Side-chain changes in a minibinder for dihydrofolate reductase

The target is dihydrofolate reductase from Actinomycetes.

Target sequence: MTDFAPQTATGKVLWHFAMSLDGFVAGPDHSMDWMTGFTVRPGLHQEYISTTGAVLGGRDGWDVIDDARPYGGAWQGPIFVLTHHPEDAEPAPGVTFLNCDVAEAVRIGLEAAGGKNLEVFSPTIGRQLLARNLIDEIDLHIVPVLLGDGIRLYDNPGGVPIRLEPAAAVNVRYRPATP

Starting binder sequence: DDELKEEFREKYRELREFYREAREAGVSNEDIEEAAILLIFMFMEYGDADDENKDRLLEQMIRLVEELLERARR

The predicted pose of the binder on its target:
């Protein structure tokens, strides 16, 4: 049971991910083992289940999980998979394979979300949407690790910074872990 | 890598079935709930990785699911 008010807005395009404190979503070789011990506040899992109306992801991530549903199957809403080759995909209940522009995928996903959020589960799709100002909120989990190198959430060489407005005030403190 | 994919899928199906049974019984398991969110991020990174790194990610995902199944069965 959770009695927390939802922190996420509804009816929005959320780019949802975890990253190291120093801004990496994966190690240099796409390693994710540094994320062990990942935790969330109580009630957050149920909050995502109640506020998510549709999800959008990429083909390779879908293919590895063989009709798996997000949140361990606790969420059963419509899933959209962006692919250049929808004809190759095995049909699955509630899954739509799209070969379209990312903005069109968002429009389709938001309509299916029915006033709830569209969660974007792809770094590649998320970066494309951000560049086109189609992300409403960035929803982060900061893993308390200074990774030092890896694959950044967002690269912007030679470009102008993207300014963000905080949805909540955040001051955090960390201590080095004791061996 | 096709063998690693199938190994992951088998382990993931076991975890999903355990979690479904727990939900139907009204039992919350925080470790499995947190891992369900983490697995989404690992699936996303798998989709972005090149072929050589996809296998490494699959091994990491298998280890995570095995750890969760071990904890769940205690």
């Amino acid at each position: 049971m959770t009695d927390f008010a939802p922190q996420t807005a509804t009816g929005k395009v959320l780019w949802h991910f975890a990253m190291s404190l120093d801004g990496f979503v994966a190690g240099p070789d796409h390693s994710m083992d540094w994320m062990t011990g990942f935790t969330v506040r109580p009630g957050l899992h149920q909050e995502y289940i109640s506020t998510t109306g549709a999800v959008l992801g990429g083909r390779d991530g879908w293919d590895v999980i063989d009709d798996a549903r997000p949140y361990g199957g606790a969420w059963q809403g419509p899933i959209f998979v962006l692919t250049h080759h929808p004809e190759d995909a095995e049909p699955a209940p509630g899954v739509t394979f799209l070969n379209c522009d990312v903005a069109e995928a968002v429009r389709i996903g938001l309509e299916a979300a029915g006033g709830k959020n569209l969660e974007v589960f792809s770094p590649t799709i998320g970066r494309q949407l951000l560049a086109r100002n189609l992300i409403d909120e960035i929803d982060l989990h900061i893993v308390p690790v200074l990774l030092g190198d890896g694959i950044r959430l967002y690269d912007n060489p030679g470009g102008v910074p993207i300014r963000l407005e905080p949805a909540a005030a955040v001051n955090v403190r960390y201590r080095p872990a004791t061996p | 890598d096709d063998e690693l994919k199938e190994e992951f899928r088998e382990k993931y199906r076991e975890l999903r079935e355990f979690y479904r049974e727990a939900r139907e019984a009204g039992v919350s398991n925080e470790d499995i709930e947190e891992a369900a969110i983490l697995l989404i991020f690992m699936f996303m990174e798998y989709g972005d990785a090149d072929d050589e790194n996809k296998d490494r990610l699959l091994e990491q995902m298998i280890r995570l699911v095995e750890e969760l199944l071990e904890r769940a069965r205690r």

All structures and outcomes below are computed predictions, plausible but untested by experiment.

The first mutant changes binder tyrosine 19 and tyrosine 46 to phenylalanine. Tyr19 touches target His45 and Gly72, and Tyr46 touches target Asp60 and Val64. The modelled interface deteriorates relative to the starting design, and the binder cannot be placed reliably. One or both hydroxyls may matter, although neither has an identified hydrogen bond to the target.

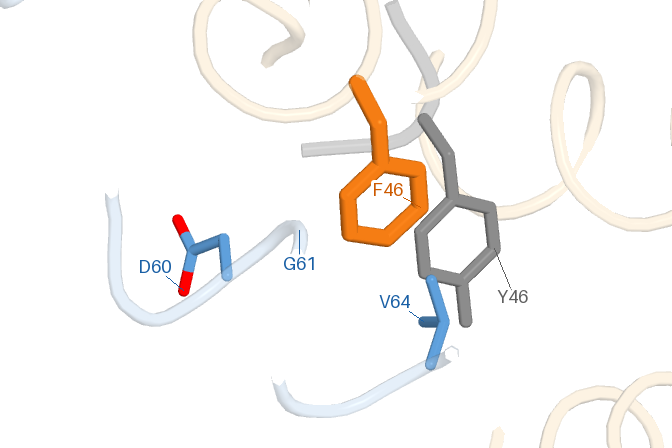
Binder tyrosine 46 to phenylalanine near target Asp60, Gly61 and Val64, with the old side chain gray, the new one orange and target residues blue. Only one of the repeated predictions is pictured each time, with dashes for its possible hydrogen bonds; some don't hold up in repeat predictions, and the text doesn't count them.

The next mutant changes binder alanine 36 to phenylalanine and glutamine 60 to glutamate. Ala36 touches target Tyr71, and Gln60 hydrogen-bonds to the backbone of target Met32 and Asp33. The modelled interface improves greatly, and both changes are kept. Phe36 reaches target Gly72 as well as Tyr71, while Glu60 retains the backbone bonds and adds target Ser31. Burial of the new ring may outweigh repulsion between Glu60 and Asp33, but neither change is tested alone.

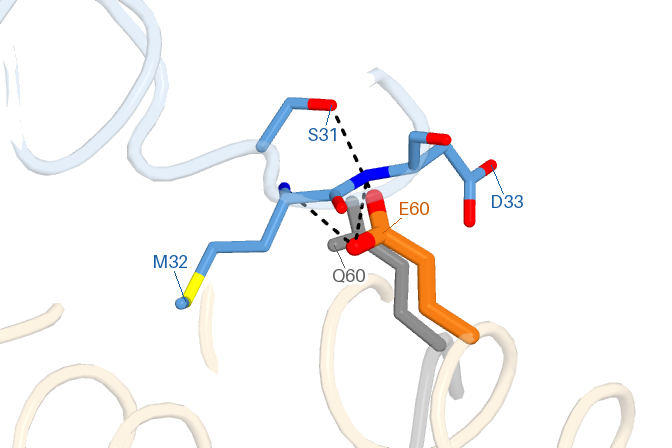
Binder glutamine 60 to glutamate beside target Ser31, Met32 and Asp33.

Binder methionine 44, which contacts target Gly61, Phe121 and Ser122, is then changed to isoleucine, and glycine 47, which grazes target Asp60 and Gly61, to alanine. The modelled interface is essentially unchanged from the best design so far, so neither is adopted. Ile44 meets target Phe17, Phe121 and Pro123, and Ala47 meets Asp60, apparently an even exchange of contacts.

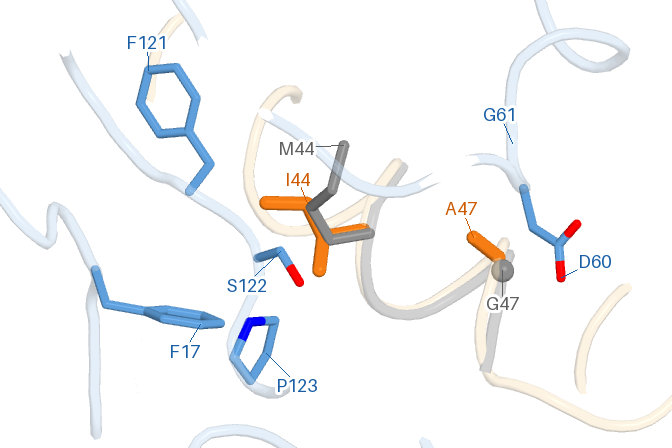
Binder methionine 44 to isoleucine and glycine 47 to alanine, with target Phe17, Asp60, Phe121 and Pro123.

Another mutant changes binder tyrosine 12 to leucine and leucine 38 to alanine. Tyr12 rests on target Ile65, and Leu38 on target Met35 and Phe38. Here the modelled interface deteriorates. Leu12 only brushes Ile65, Ala38 loses Met35, and the salt bridge from binder Arg13 to target Asp66 disappears. The smaller side chains probably cover less hydrophobic surface.

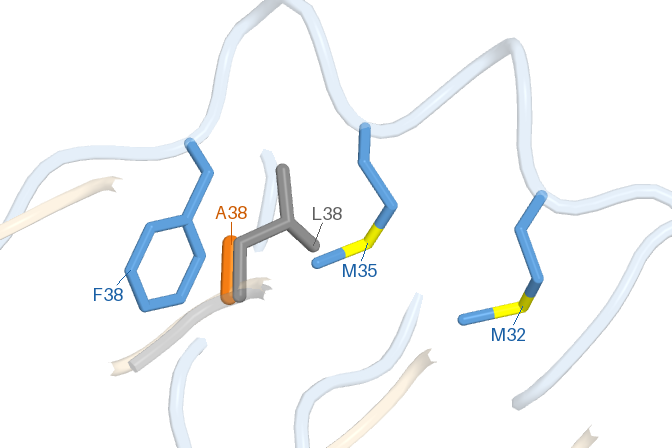
Binder leucine 38 to alanine near target Met32, Met35 and Phe38.

Next, binder arginine 9 changes to phenylalanine and glutamate 45 to tyrosine. Arg9 hydrogen-bonds to the backbone of target Val64 and touches Ile65; Glu45 lies against target Ala26 and Met32 and hydrogen-bonds to His30. The modelled interface deteriorates sharply, with no dependable binding arrangement. Phenylalanine cannot replace arginine's hydrogen bond, and tyrosine may crowd its site.

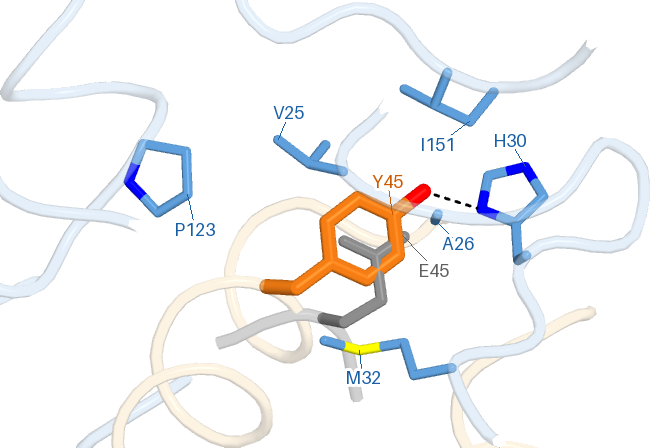
Binder glutamate 45 to tyrosine among target Val25, Ala26, His30 and Met32.

The following mutant changes binder arginine 13 to glutamate and glutamate 34 to asparagine. Arg13 pairs with target Asp66, while Glu34 touches target Thr39 and bonds to the Val40 backbone. The modelled interface holds steady, and the best design so far stands. Glu13 has no lasting target contact, and Asn34 bonds to the backbone of target Phe38 and Val40. The salt bridge is either dispensable or offset by the other change.

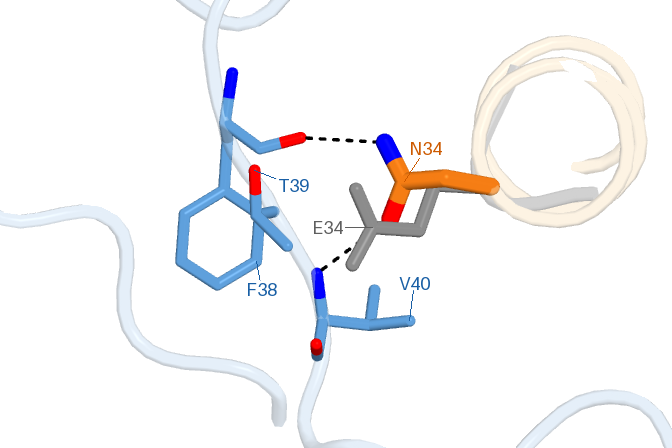
Binder glutamate 34 to asparagine beside target Phe38, Thr39 and Val40.

Binder leucine 38 to phenylalanine is then combined with phenylalanine 41 to tryptophan. Leu38 touches target Met35 and Phe38, and Phe41 sits against target His16, Phe17, Ala18 and His141. The modelled interface improves, and both changes carry forward. The ring at binder position 38 contacts target Phe38 and Val40. Trp41 keeps its predecessor's partners, adds Val40 and hydrogen-bonds to His16. The larger side chains probably fill this region more completely.

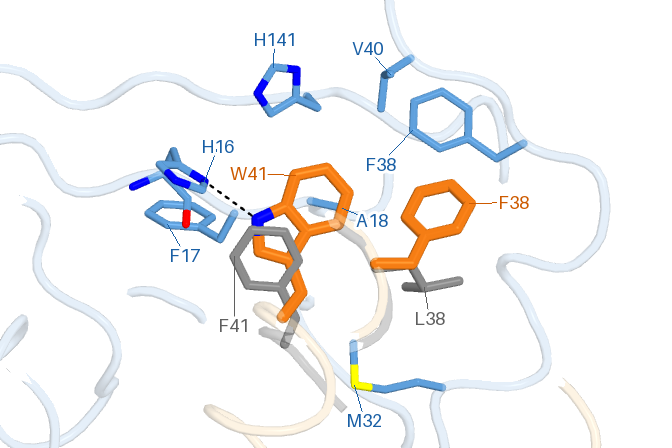
Binder phenylalanine 41 to tryptophan and leucine 38 to phenylalanine, with target His16, Phe17, Ala18, Phe38, Val40 and His141.

A further mutant changes binder phenylalanine 36 to tyrosine and phenylalanine 43 to tryptophan. Phe36 lies on target Tyr71 and Gly72, and Phe43 on target Val64 and Ile65. A large deterioration of the modelled interface follows. Tyr36 adds target His45 and Trp43 adds target Pro70, but binder Arg16 loses its salt bridge to target Asp67, and binder Tyr19 loses Gly72. The extra bulk may push the binder's first helix away from this loop.

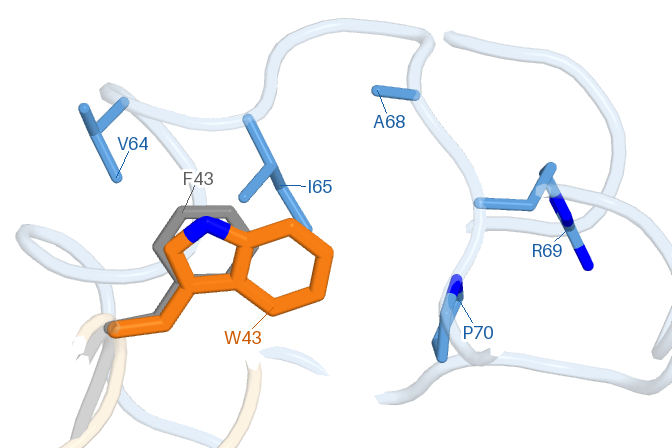
Binder phenylalanine 43 to tryptophan near target Val64, Ile65 and Pro70.

Binder glutamate 45 is next changed to lysine, and alanine 49 to leucine. Both original residues touch target His30, Glu45 with a hydrogen bond. The modelled interface deteriorates markedly. Leu49 stays on His30, but Lys45 leaves His30 and Met32 for the backbone of target Val25. Binder Trp41 and Arg16 also lose polar contacts, suggesting a disturbance that spreads across the interface.

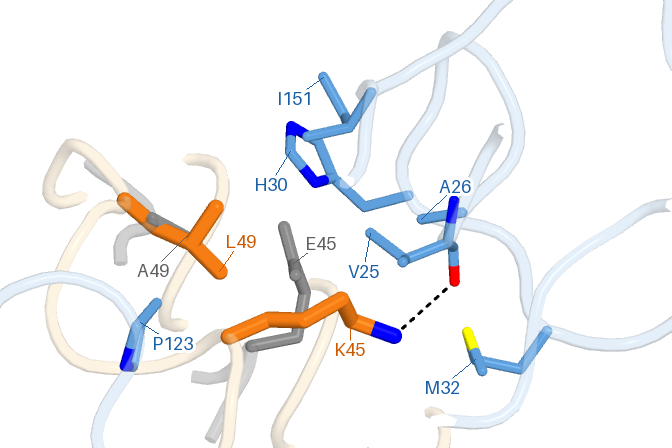
Binder glutamate 45 to lysine and alanine 49 to leucine, with target Val25, Ala26, His30 and Met32.

Another mutant changes binder glutamate 34 to asparagine and tryptophan 41 back to phenylalanine. The original residues hydrogen-bond to target Val40 and His16, respectively. Little changes in the modelled interface, and the best design so far is retained. Asn34 makes only faint contact, while Phe41 loses the His16 bonds but gains target Phe121. An aromatic ring at position 41 may therefore matter more than those bonds.

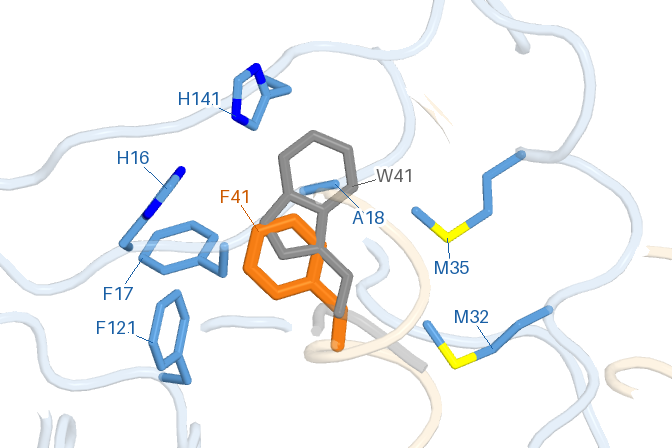
Binder tryptophan 41 to phenylalanine among target His16, Phe17, Ala18, Phe121 and His141.

Binder isoleucine 40 to glutamine is then paired with glycine 47 to tyrosine. Ile40 contacts target Pro70, Tyr71 and Phe121, and Gly47 lies just within reach of target Asp60 and Gly61. The modelled interface deteriorates severely. The binder docks differently, with Gln40 bonding to the backbone of target Ala18 and Val25, and Tyr47 to target Thr36. The original arrangement may lack room for a ring at position 47.

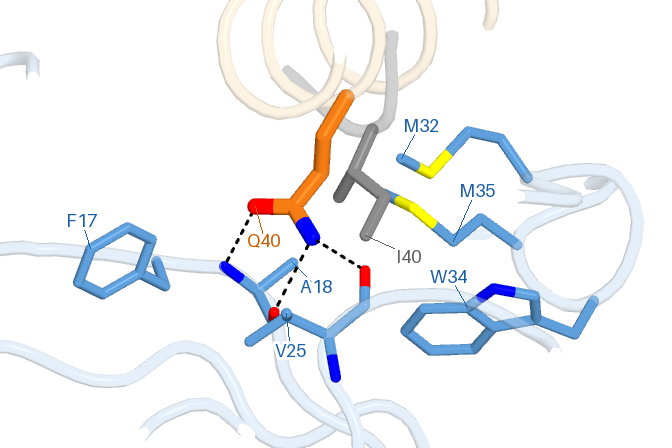
Binder isoleucine 40 to glutamine, with the earlier binder superimposed, near target Ala18, Val25, Met32 and Met35.

The next mutant changes binder tyrosine 12 to glutamine and glutamate 45 to lysine. Tyr12 touches target Ile65 and bonds to the Arg69 backbone, and Glu45 bonds to target His30. The modelled interface deteriorates greatly, leaving the binder's position uncertain. Both Lys45 mutants fare badly, suggesting that positive charge is unwelcome there, although losing the Tyr12 ring may contribute.

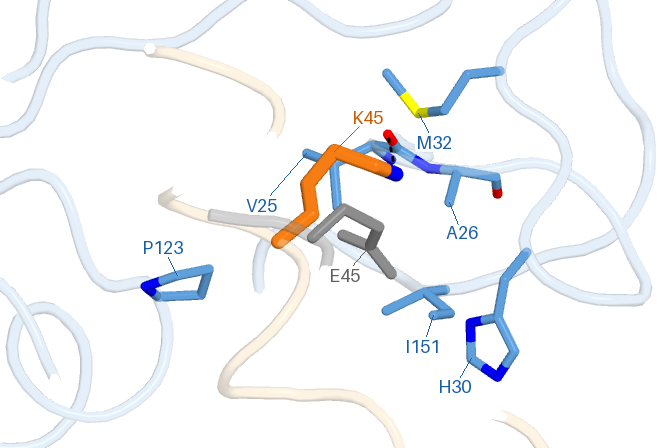
Binder glutamate 45 to lysine near target Ala26, His30 and Met32.

Binder isoleucine 37 then changes to leucine, and isoleucine 40 to aspartate. Ile37 touches target Leu44, His45 and Tyr71, and Ile40 touches target Pro70, Tyr71 and Phe121. The modelled interface improves, making this the best design so far. Leu37 settles against target Val40, Leu44 and Tyr48, while Asp40 keeps Pro70 and hydrogen-bonds to the Tyr71 backbone. Leucine's shape may suit that hydrophobic patch, and the short carboxylate may satisfy a backbone amide.

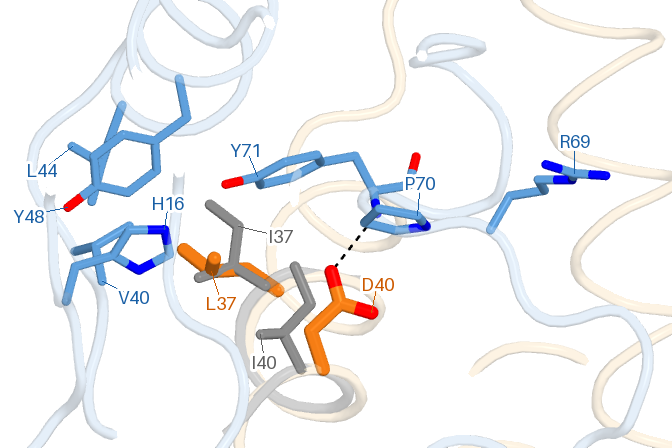
Binder isoleucine 37 to leucine and isoleucine 40 to aspartate, with target Val40, Leu44, Tyr48, Pro70 and Tyr71.

A subsequent mutant changes binder aspartate 48 to tyrosine and leucine 57 to asparagine. Asp48 touches target Pro123, hydrogen-bonds to Thr124 and forms a salt bridge with Arg127; Leu57 rests on target His30 and Met32. The modelled interface deteriorates. Tyr48 keeps the Thr124 bond but loses the salt bridge, and Asn57 bonds to the backbone of His30 and Met32. These bonds probably do not repay the lost charge pair and hydrophobic cover.

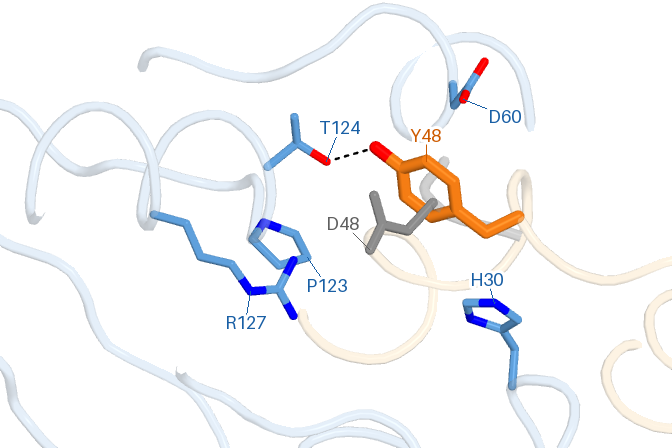
Binder aspartate 48 to tyrosine near target His30, Pro123, Thr124 and Arg127.

Binder glutamate 34 to glutamine is then combined with glutamate 45 to isoleucine. The two glutamates hydrogen-bond to target Val40 and His30, respectively. The modelled interface stays about level, and neither change is kept. Gln34 preserves the contacts of Glu34, while Ile45 lies against target Phe17, Val25, His30 and Met32. Hydrophobic contact may compensate for the missing His30 bond.

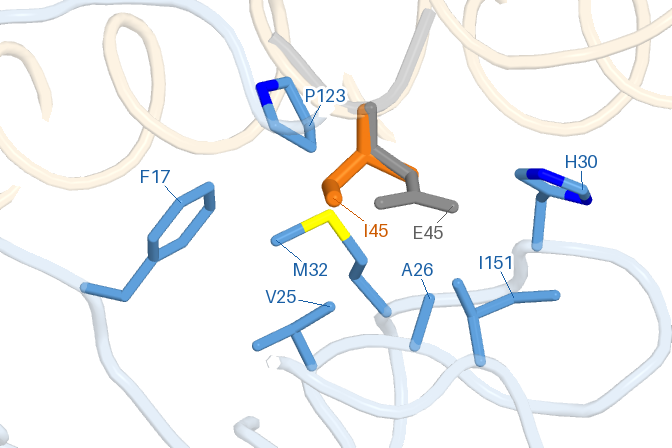
Binder glutamate 45 to isoleucine among target Phe17, Val25, His30 and Met32.

The best design overall carries Phe36, Leu37, Phe38, Asp40, Trp41 and Glu60. Its modelled interface is confidently predicted and greatly improved over the start.

Final binder sequence: DDELKEEFREKYRELREFYREAREAGVSNEDIEEAFLFLDWMFMEYGDADDENKDRLLEEMIRLVEELLERARR

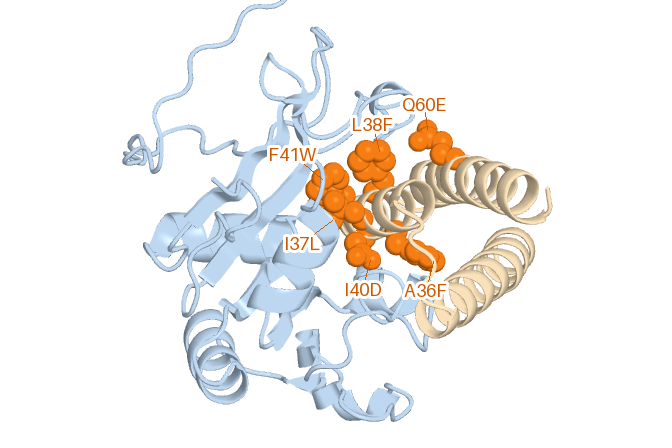
The final complex, with the target pale blue, the binder pale orange and the changed side chains as orange spheres.

Because changes come in pairs, preferences at single positions remain inferences. The predictions favor a largely hydrophobic second helix in the binder: Phe36 on target Tyr71 and Gly72, Leu37 against target Leu44 and Tyr48, Phe38 on target Met35 and Phe38, tryptophan or phenylalanine at 41 beside target His16, and Phe43 on target Val64 and Ile65. They also favor keeping the binder's three tyrosines at 12, 19 and 46, and Leu57. The favored polar anchors are binder Arg9, Asp40 and Glu60 on the target backbone, Arg16 with target Asp67, and Asp48 with target Arg127.

Binder positions 13, 34 and 44 appear tolerant, and position 45 accepts glutamate or isoleucine. The predictions argue against lysine or tyrosine at 45, a large residue at 47, enlarging the rings at 36 and 43 together, and shrinking the side chains at 12 and 38.